# Antibody Fv variants against a Bordetella pertussis PpiC domain

The target was the PpiC domain of a probable parvulin-type peptidyl-prolyl cis-trans isomerase from Bordetella pertussis.

Target sequence: KMEYKVRHILVEDEKTANDLLAQVKSNKNKFDDLAKKNSKDPGSAERGGDLGWAPATNYVQPFAEAVTKLKKGQLVDKPVQTQFGWHVIQVDD

Starting Fv, with the heavy chain (HC) and light chain (LC) each numbered sequentially: VH: EVTLKESGPALVKPTQTLTLTCTFSGFSLTEFVVAVGWIRQPPGKALEWLANIQWNGFKRYNPSLKNRLTISKDTSKNQVVLTMTNMDPVDTATYYCARIILMAMDVWGQGTMVTVSS VL: DIQMTQSPSSLSASVGDRVTITCLASEDIRKDLAWYQQKPGKAPKLLIYAADYLESGVPSRFSGSGSGTDYTLTISSLQPEDFATYYCQQHRGFPFTFGGGTKVEIK

Structure prediction before any mutation:
């Protein structure tokens, strides 16, 4: 019922995810470009990582858990691991 | 266990429209970051990527064929459908569907041979 | 489009040999490269993604390396079951593109 507007960057390893997270923390305006250049999620990479509006239940458990803990405009403190790799996550709304 | 299987006609006449169905199991195309794509291989030749459809419905087409291709999904049936218009003998190939994770095709269907001739 | 040039187009080798296959990209693909094995009459099988990540269940004699535009698949000790055609695929950008293939034949 509750929906979140989420964007993310998916990469294969934690070191790359940490580097990208640091860059986004220094300038959130970079998220869109960094996702287009680095994200391995073919569904969202060309859209700057934008996953659109969805309930958290659309996501795998570790990702869903992270999304529900974030406030509007908030970026994760550290990358989130799923079976697909490592995610840098931001809740836009 | 993840599997994909292609189905459709083995023989198509030139100018006709080809419709291929990929039926898969062991995953759902609502699963986050998953996509299904179509790849073809003419006899004795290299692989050519055709189209993807992502878990969120976003679609990508090979630009060289984009005016001829339509991809869609039926998430409730675990199916992806590819339609290719105006078939020509040069389109004779084995057509594969595949699951895409991290932009690589990690599981492929067995393929279906489509011959385009009069 | 990113073009992939694969070499050699074919090679013959003996069981136990070290085999090296090369893939050149027309531009920097930042290690976004996959390798596939295809046996006659069968679908391709993913071996390696992101240039050097070995897919689950793939024997450790397969390895990938490279950066920028130059990438290599190595089979450290060729086995009879490795007789196949190998393809590289860039996954840096759309359209995804494949190399022309390398046919590995057992002497």
């Amino acid at each position: 019922k509750m929906e979140y507007k989420v964007r993310h960057i998916l990469v294969e390893d934690e070191k790359t995810a940490n580097d990208l997270l640091a860059q986004v923390k220094s300038n959130k305006n970079k998220f869109d470009d960094l996702a287009k250049k680095n994200s391995k999620d073919p569904g969202s990479a060309e859209r700057g990582g934008d996953l659109g509006w969805a309930p958290a239940t659309n996501y795998v458990q570790p990702f869903a858990e992270a999304v529900t803990k974030l406030k509007k405009g908030q970026l994760v403190d550290k990358p989130v691991q799923t079976q697909f790799g490592w995610h840098v996550i931001q809740v836009d709304d | 266990e993840v599997t994909l299987k292609e189905s459709g006609p083995a023989l198509v006449k030139p100018t006709q429209t080809l419709t291929l169905t990929c039926t898969f199991s062991g995953f759902s195309l609502t699963e986050f970051v998953v996509a299904v794509g179509w790849i073809r291989q003419p006899p004795g030749k290299a692989l050519e990527w055709l189209a993807n459809i992502q878990w969120n419905g976003f679609k990508r087409y090979n630009p060289s064929l984009k005016n001829r291709l339509t991809i869609s999904k039926d998430t409730s049936k675990n199916q992806v459908v590819l339609t290719m218009t105006n078939m020509d003998p040069v389109d004779t190939a084995t057509y594969y569907c595949a699951r895409i994770i991290l932009m690589a095709m990690d599981v492929w269907g067995q393929g279906t041979m489509v011959t385009v001739s009069s | 489009d990113i073009q992939m040039t694969q070499s050699p187009s074919s090679l013959s080798a003996s069981v136990g040999d070290r085999v090296t296959i090369t893939c050149l990209a027309s531009e920097d693909i930042r290690k976004d490269l996959a390798w596939y094995q295809q046996k006659p009459g069968k679908a391709p099988k993913l071996l390696i993604y992101a240039a050097d990540y070995l897919e689950s269940g793939v024997p450790s004699r397969f390895s990938g390396s490279g950066s920028g535009t130059d990438y290599t698949l190595t089979i450290s000790s060729l086995q009879p079951e490795d007789f196949a055609t190998y393809y590289c695929q860039q996954h840096r950008g759309f359209p995804f593109t494949f190399g022309g293939g390398t046919k590995v034949e057992i002497k």

Every structure and outcome here was a computational prediction, and nothing was measured in the lab.

Round 1. HC Leu102 to Asp, in CDR-H3, was predicted to bind much more weakly than the starting design. The leucine had rested against target Leu10 and Lys40, whereas the aspartate variant could not be placed reliably on the target. Although a nearby lysine might seem to invite an acid, the site probably needed nonpolar contact with Leu10 and the hydrocarbon stem of Lys40.

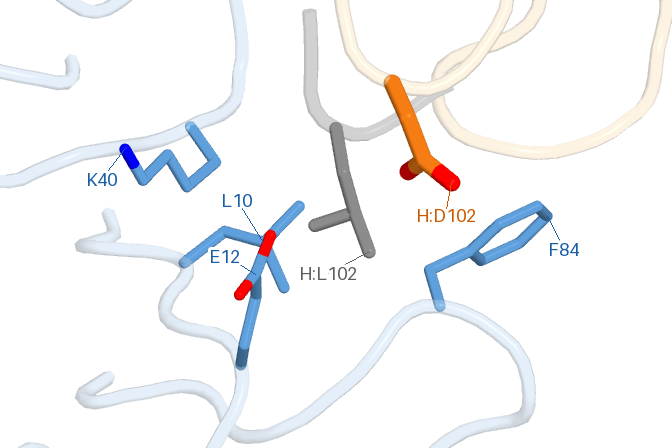
HC Leu102 to Asp, with the old side chain in gray, the new one in orange, and target Leu10, Glu12, Lys40 and Phe84 in blue. Here and below, any dashes link polar atoms that lie close in one sampled model; some don't hold up in repeat predictions, and the text doesn't count them.

Round 2. With HC Leu102 to Val, the modelled interaction got weaker. Valine kept the position hydrophobic, but it is a carbon shorter than leucine and branches closer to the backbone. No dependable binding geometry emerged, so a failure to reach target Leu10 and Lys40 was only an inference.

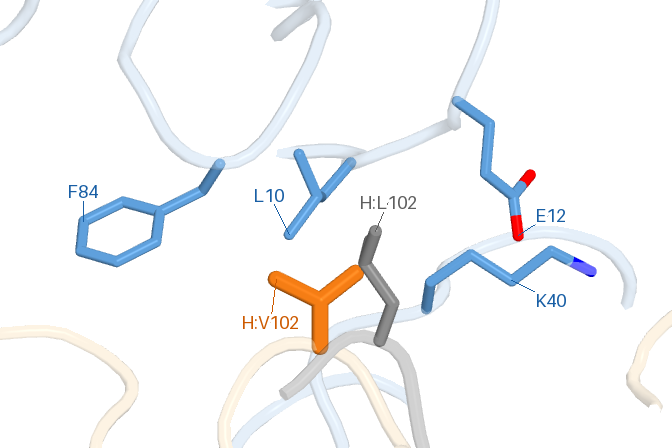
HC Leu102 to Val, shown with target Leu10, Glu12, Lys40 and Phe84.

Round 3. HC Phe32 to Ala, in CDR-H1, was predicted to impair binding severely. The phenyl ring had sat among target His8, Leu51, Tyr59, Phe63 and His87, a largely aromatic pocket well suited to a flat, nonpolar group. With alanine, the arrangement of the complex became uncertain, presumably because a methyl group left most of that pocket empty.

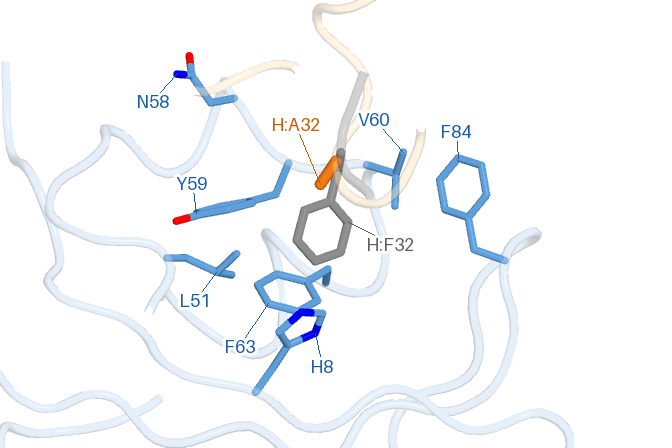
HC Phe32 to Ala, among target residues including His8, Leu51, Tyr59 and Phe63.

Round 4. The modelled interface deteriorated with HC Val33 to Tyr, the next position in CDR-H1. Valine had touched target Leu10, Asp41 and Phe84, and the tyrosine variant gave no trustworthy contacts to compare. A long, rigid phenol ring may have been hard to fit where a compact aliphatic group had been.

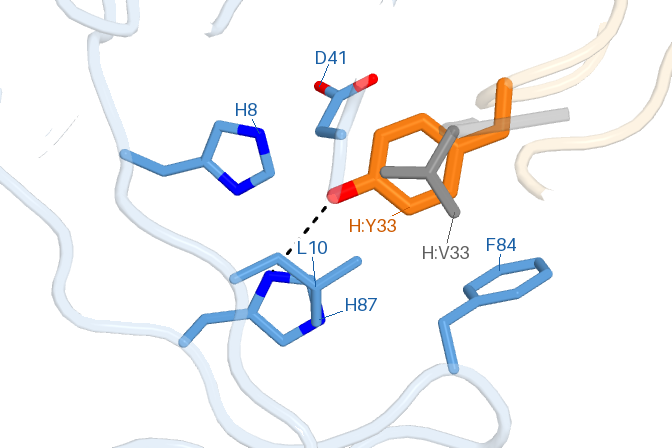
HC Val33 to Tyr, beside target His8, Leu10, Asp41, Phe84 and His87.

Round 5. HC Leu102 to Trp was predicted to be very harmful. Leucine's fit against target Leu10 and Lys40 gave way to a poorly defined complex. Tryptophan offered ample nonpolar surface, so the likelier problem was the bulk and flat shape of its indole ring.

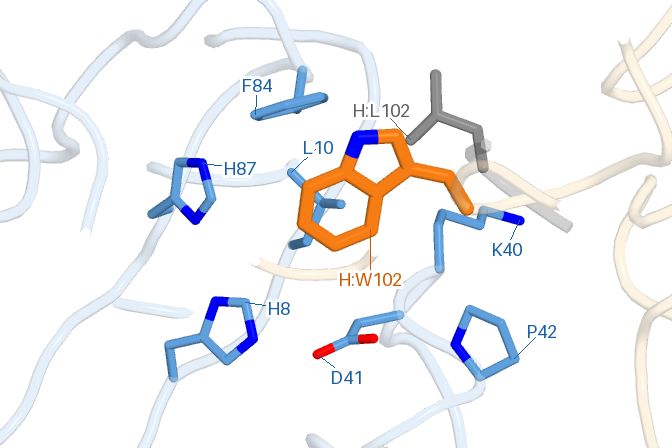
HC Leu102 to Trp, with nearby target residues including Leu10, Lys40, Asp41 and Phe84.

Round 6. The HC Leu102 to Thr variant was predicted to bind more weakly. Its placement was unresolved, but threonine, shaped like valine and more polar, would be expected to cover target Leu10 and Lys40 less well than leucine. Taken together, the mutations here suggested a need for a medium-sized aliphatic side chain, with shortening less costly than a negative charge or a large ring.

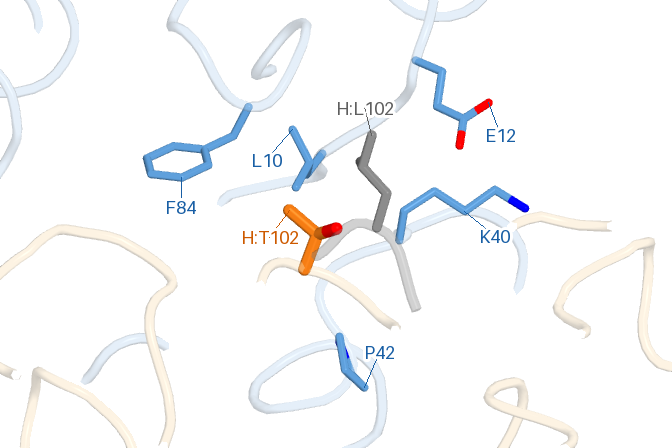
HC Leu102 to Thr, near target Leu10, Glu12, Lys40, Pro42 and Phe84.

Round 7. LC Asp32 to Tyr, in CDR-L1, was predicted to impair binding. The aspartate had formed a salt bridge with target Lys40 while lying close to the like charge of target Glu12. Tyrosine removed both the attraction and the possible repulsion, and left no well-defined complex. The salt bridge appeared to have mattered more.

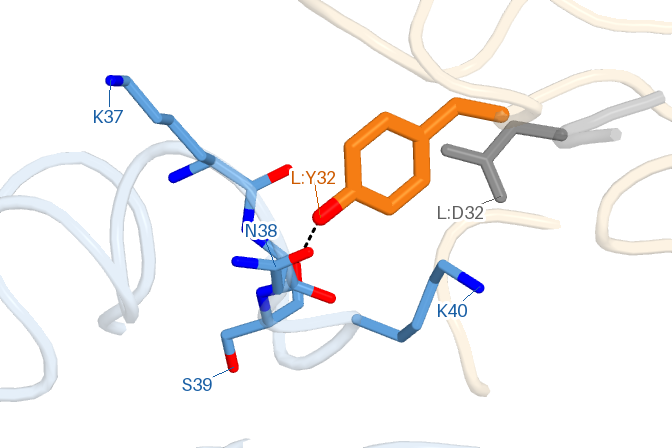
LC Asp32 to Tyr, alongside target Lys37, Asn38, Ser39 and Lys40.

Round 8. HC Trp55 to Asp, in CDR-H2, made the modelled interaction weaker. The tryptophan had hydrogen-bonded to target Asp41 and leaned on target Leu51. The variant's contacts could not be established, but aspartate lacks both the indole's hydrogen-bond donor and its broad nonpolar face, and it may also have repelled Asp41.

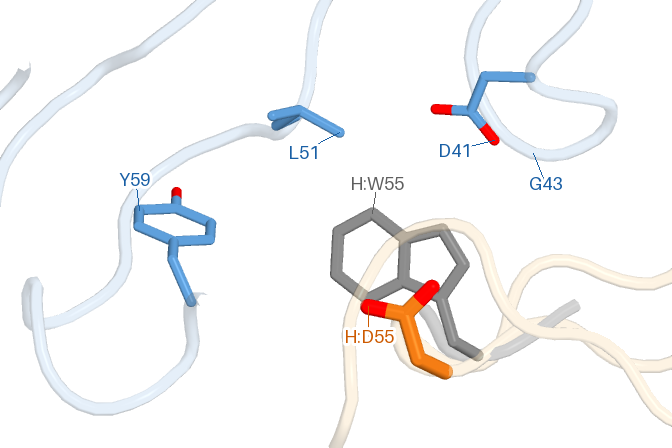
HC Trp55 to Asp, shown with target Asp41, Gly43, Leu51 and Tyr59.

Round 9. LC Asp32 to Gln was predicted to be harmful. Glutamine can still form hydrogen bonds, but its neutral amide could not reproduce the salt bridge to target Lys40, and the Fv found no convincing position. Polarity alone seemed insufficient at this site.

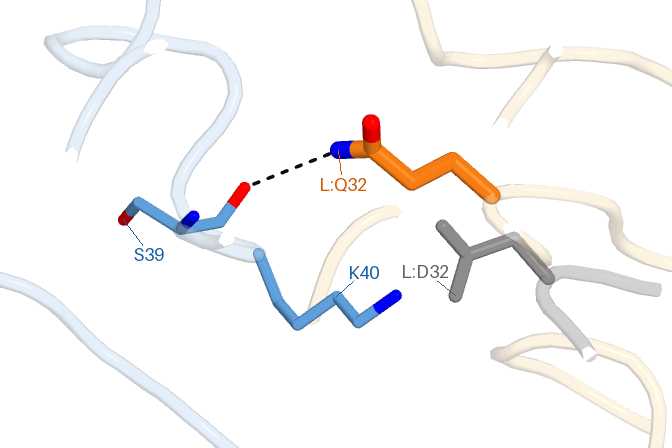
LC Asp32 to Gln, next to target Ser39 and Lys40.

Round 10. With LC Asp32 to Glu, the modelled interface deteriorated. The charge was preserved, yet the complex was too uncertain to show whether the pairing with target Lys40 survived. The extra methylene may have carried the carboxylate out of position. Alongside rounds 7 and 9, this suggested that aspartate's short reach mattered as well as its charge.

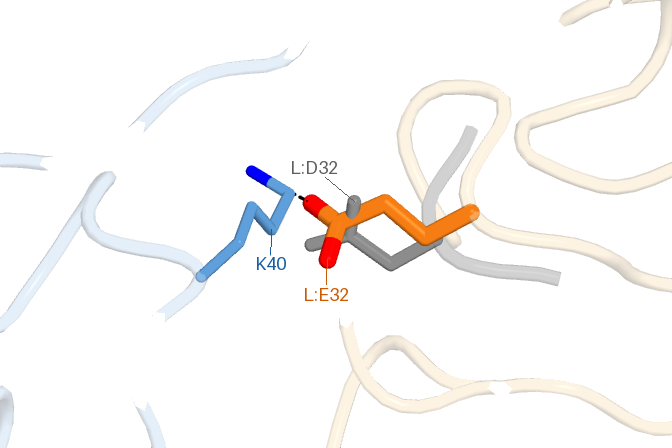
LC Asp32 to Glu, with target Lys40.

Round 11. LC Phe94 to Asp, in CDR-L3, was predicted to bind more weakly. The phenylalanine had only grazed target Pro42 and Glu46, and the variant had no reliable docking geometry, so the contacts explained little. Repulsion from Glu46 or a loss of support for the loop were both possible. The starting design remained the running best.

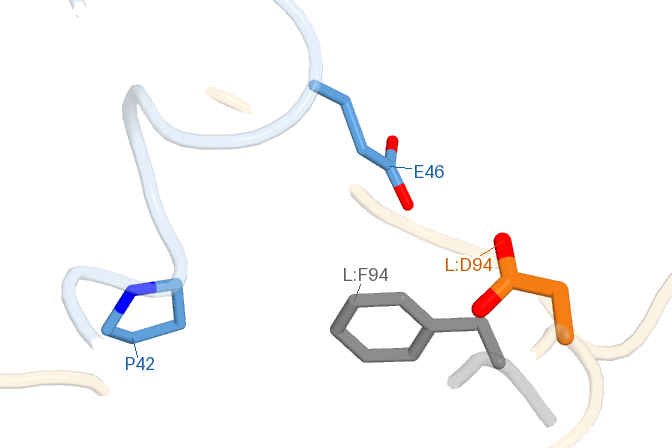
LC Phe94 to Asp, near target Pro42 and Glu46.

Round 12. LC Gly93 to Arg, also in CDR-L3, was predicted to improve binding, and the variant became the running best. Neither glycine nor arginine made a persistent contact with the target, so direct interactions did not account for the gain. Replacing a flexible glycine might have steadied the loop, in which the neighboring LC Arg92 had hydrogen-bonded to the backbone of target Lys37.

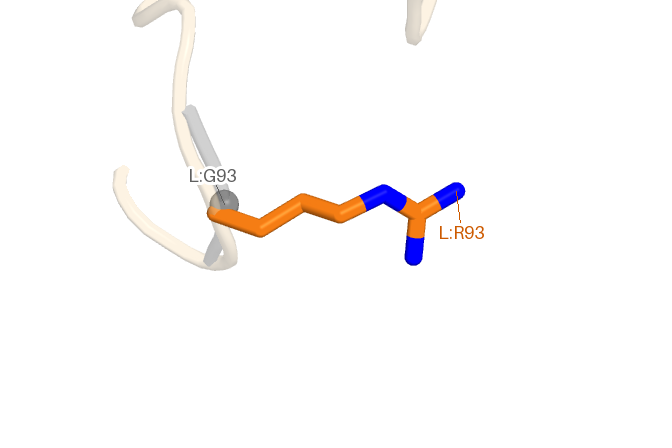
LC Gly93 to Arg, with no target residue close enough to be drawn.

Round 13. HC Arg60 to Asp, in CDR-H2, was added to the design carrying LC Arg93 and was predicted to bind much more tightly. The arginine had formed a salt bridge with target Glu46. The aspartate paired with the adjacent target Arg47 instead, and the Fv shifted on the target. HC Phe32 gained a backbone-to-backbone hydrogen bond with target Asn58, HC Gln54 gained a hydrogen bond to the backbone of target Gly43, and HC Trp55 came against target Ala54. In exchange, HC Phe32 lost contact with target His8, and HC Val33 with target Leu10 and Asp41. The benefit probably reflected this whole rearrangement as well as the new charge pair. Both mutations were carried forward in the running best.

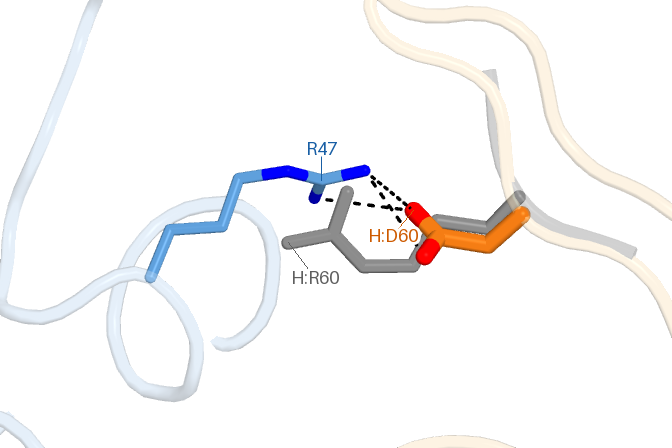
HC Arg60 to Asp beside target Arg47, with the previous binder overlaid on the new pose.

Round 14. HC Trp55 to Leu made the modelled interaction much weaker than that of the new running best. In the shifted complex, the indole had spread across target Leu51, Ala54, Asn58 and Tyr59. The leucine variant did not settle into a clear binding mode. Since aspartate had also fared poorly before the shift, the position seemed to need a broad ring that a smaller side chain, even a hydrophobic one, could not replace.

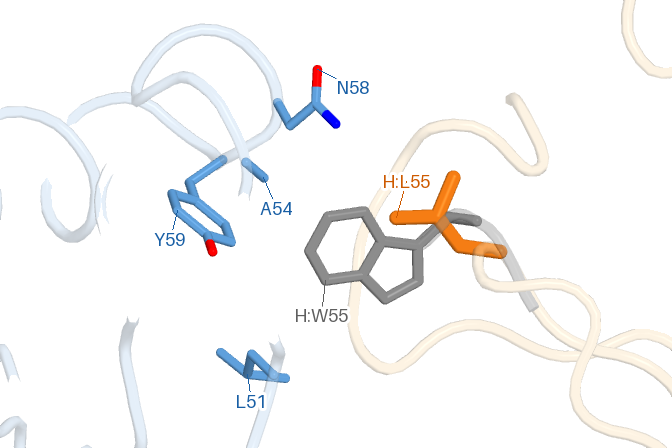
HC Trp55 to Leu, shown with target Leu51, Ala54, Asn58 and Tyr59.

Round 15. HC Phe32 to Val was predicted to be very harmful. In the running best, the ring was surrounded by target Leu51, Tyr59, Val60, Phe63, Phe84 and His87, while the residue's backbone bonded to that of target Asn58. Valine yielded no dependable structure of the complex. Like alanine, it was probably too small to fill the pocket, and it had no ring to set against the aromatic walls.

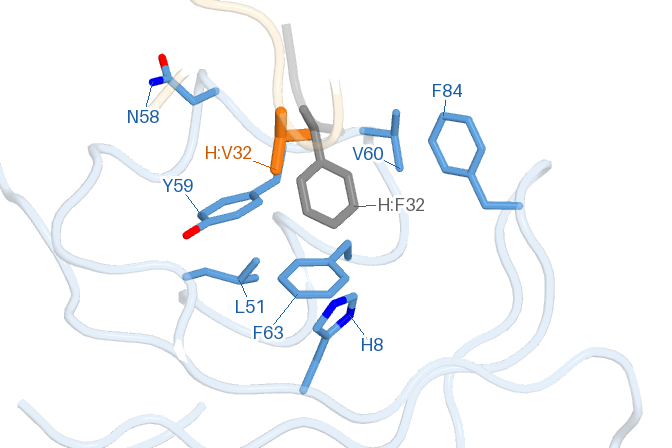
HC Phe32 to Val, among target residues including Leu51, Asn58, Tyr59, Val60, Phe63 and Phe84.

Round 16. The modelled interface deteriorated sharply with HC Phe32 to Ile. Isoleucine still reached target Tyr59, Phe63 and Phe84, but it lost the contacts with target Leu51, Val60 and His87, along with the backbone hydrogen bond to target Asn58. This partial fit supported the inference from alanine and valine that the pocket called for phenylalanine's size and shape as well as its hydrophobicity. The running best was unchanged.

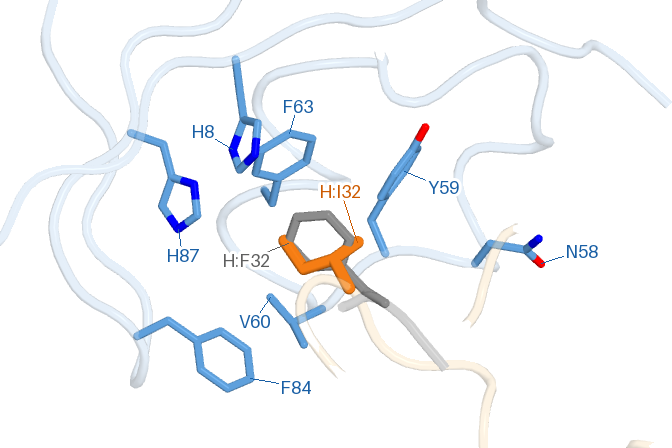
HC Phe32 to Ile, with surrounding target residues including Asn58, Tyr59, Phe63, Phe84 and His87.

Round 17. HC Val33 to Leu was predicted to be helpful and was kept. Since the shift, valine had touched only target Phe84, and leucine had the same partner, so no new contact explained the gain. The slightly longer, more flexible side chain may have lain more snugly against that ring without the rigid bulk of tyrosine. Tyrosine had been tried only before the shift, however, which limited the comparison.

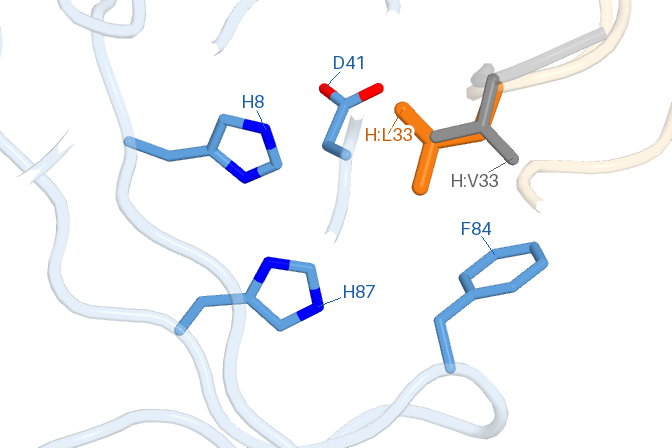
HC Val33 to Leu, beside target His8, Asp41, Phe84 and His87.

The best design overall was that of round 17, which combined LC Gly93 to Arg, HC Arg60 to Asp and HC Val33 to Leu. It was predicted to bind much more tightly than the starting design, and its interface was modelled with confidence.

Final sequence: VH: EVTLKESGPALVKPTQTLTLTCTFSGFSLTEFLVAVGWIRQPPGKALEWLANIQWNGFKDYNPSLKNRLTISKDTSKNQVVLTMTNMDPVDTATYYCARIILMAMDVWGQGTMVTVSS VL: DIQMTQSPSSLSASVGDRVTITCLASEDIRKDLAWYQQKPGKAPKLLIYAADYLESGVPSRFSGSGSGTDYTLTISSLQPEDFATYYCQQHRRFPFTFGGGTKVEIK

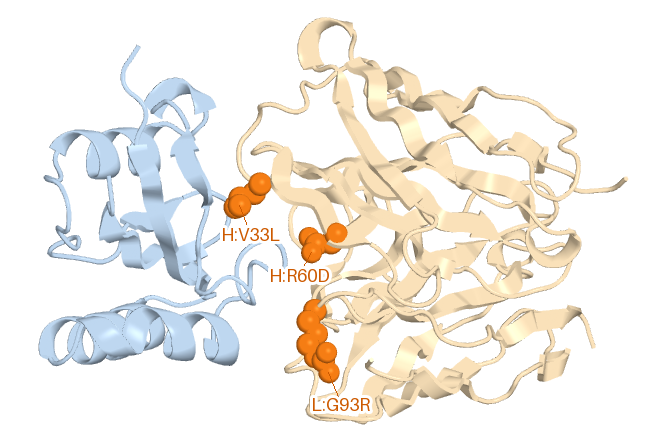
The whole final complex, with the target in pale blue, the binder in pale orange, and the mutated HC Leu33, HC Asp60 and LC Arg93 side chains as orange spheres.

For this target, the predictions favored a closely fitted hydrophobic center. That meant phenylalanine at HC position 32 in the pocket lined by target Leu51, Tyr59, Val60, Phe63, Phe84 and His87, and tryptophan at HC position 55 across target Leu51, Ala54, Asn58 and Tyr59. Leucine was preferred at HC position 33, against target Phe84, and at HC position 102, which lay against target Leu10, Asp41 and Phe84 in the final complex.

Around that center, the predictions favored short acidic side chains facing the target's basic residues, with LC Asp32 paired to Lys40 and HC Asp60 to Arg47. They also favored keeping LC Phe94, which ended up against target Gly43, and arginine over glycine at LC position 93, despite its lack of steady contact. Hydrogen bonds from HC Gln54, HC Asn56, LC Arg30 and LC Arg92 to the target backbone added to the modelled interface, though those positions were never varied.

The changes to avoid, according to the predictions, were smaller nonaromatic residues at HC positions 32 and 55, a shorter, acidic or much bulkier residue at HC position 102, aspartate at LC position 94 and, at least in the starting geometry, tyrosine at HC position 33. Replacing LC Asp32 was also disfavored, even with a glutamate that preserved its charge.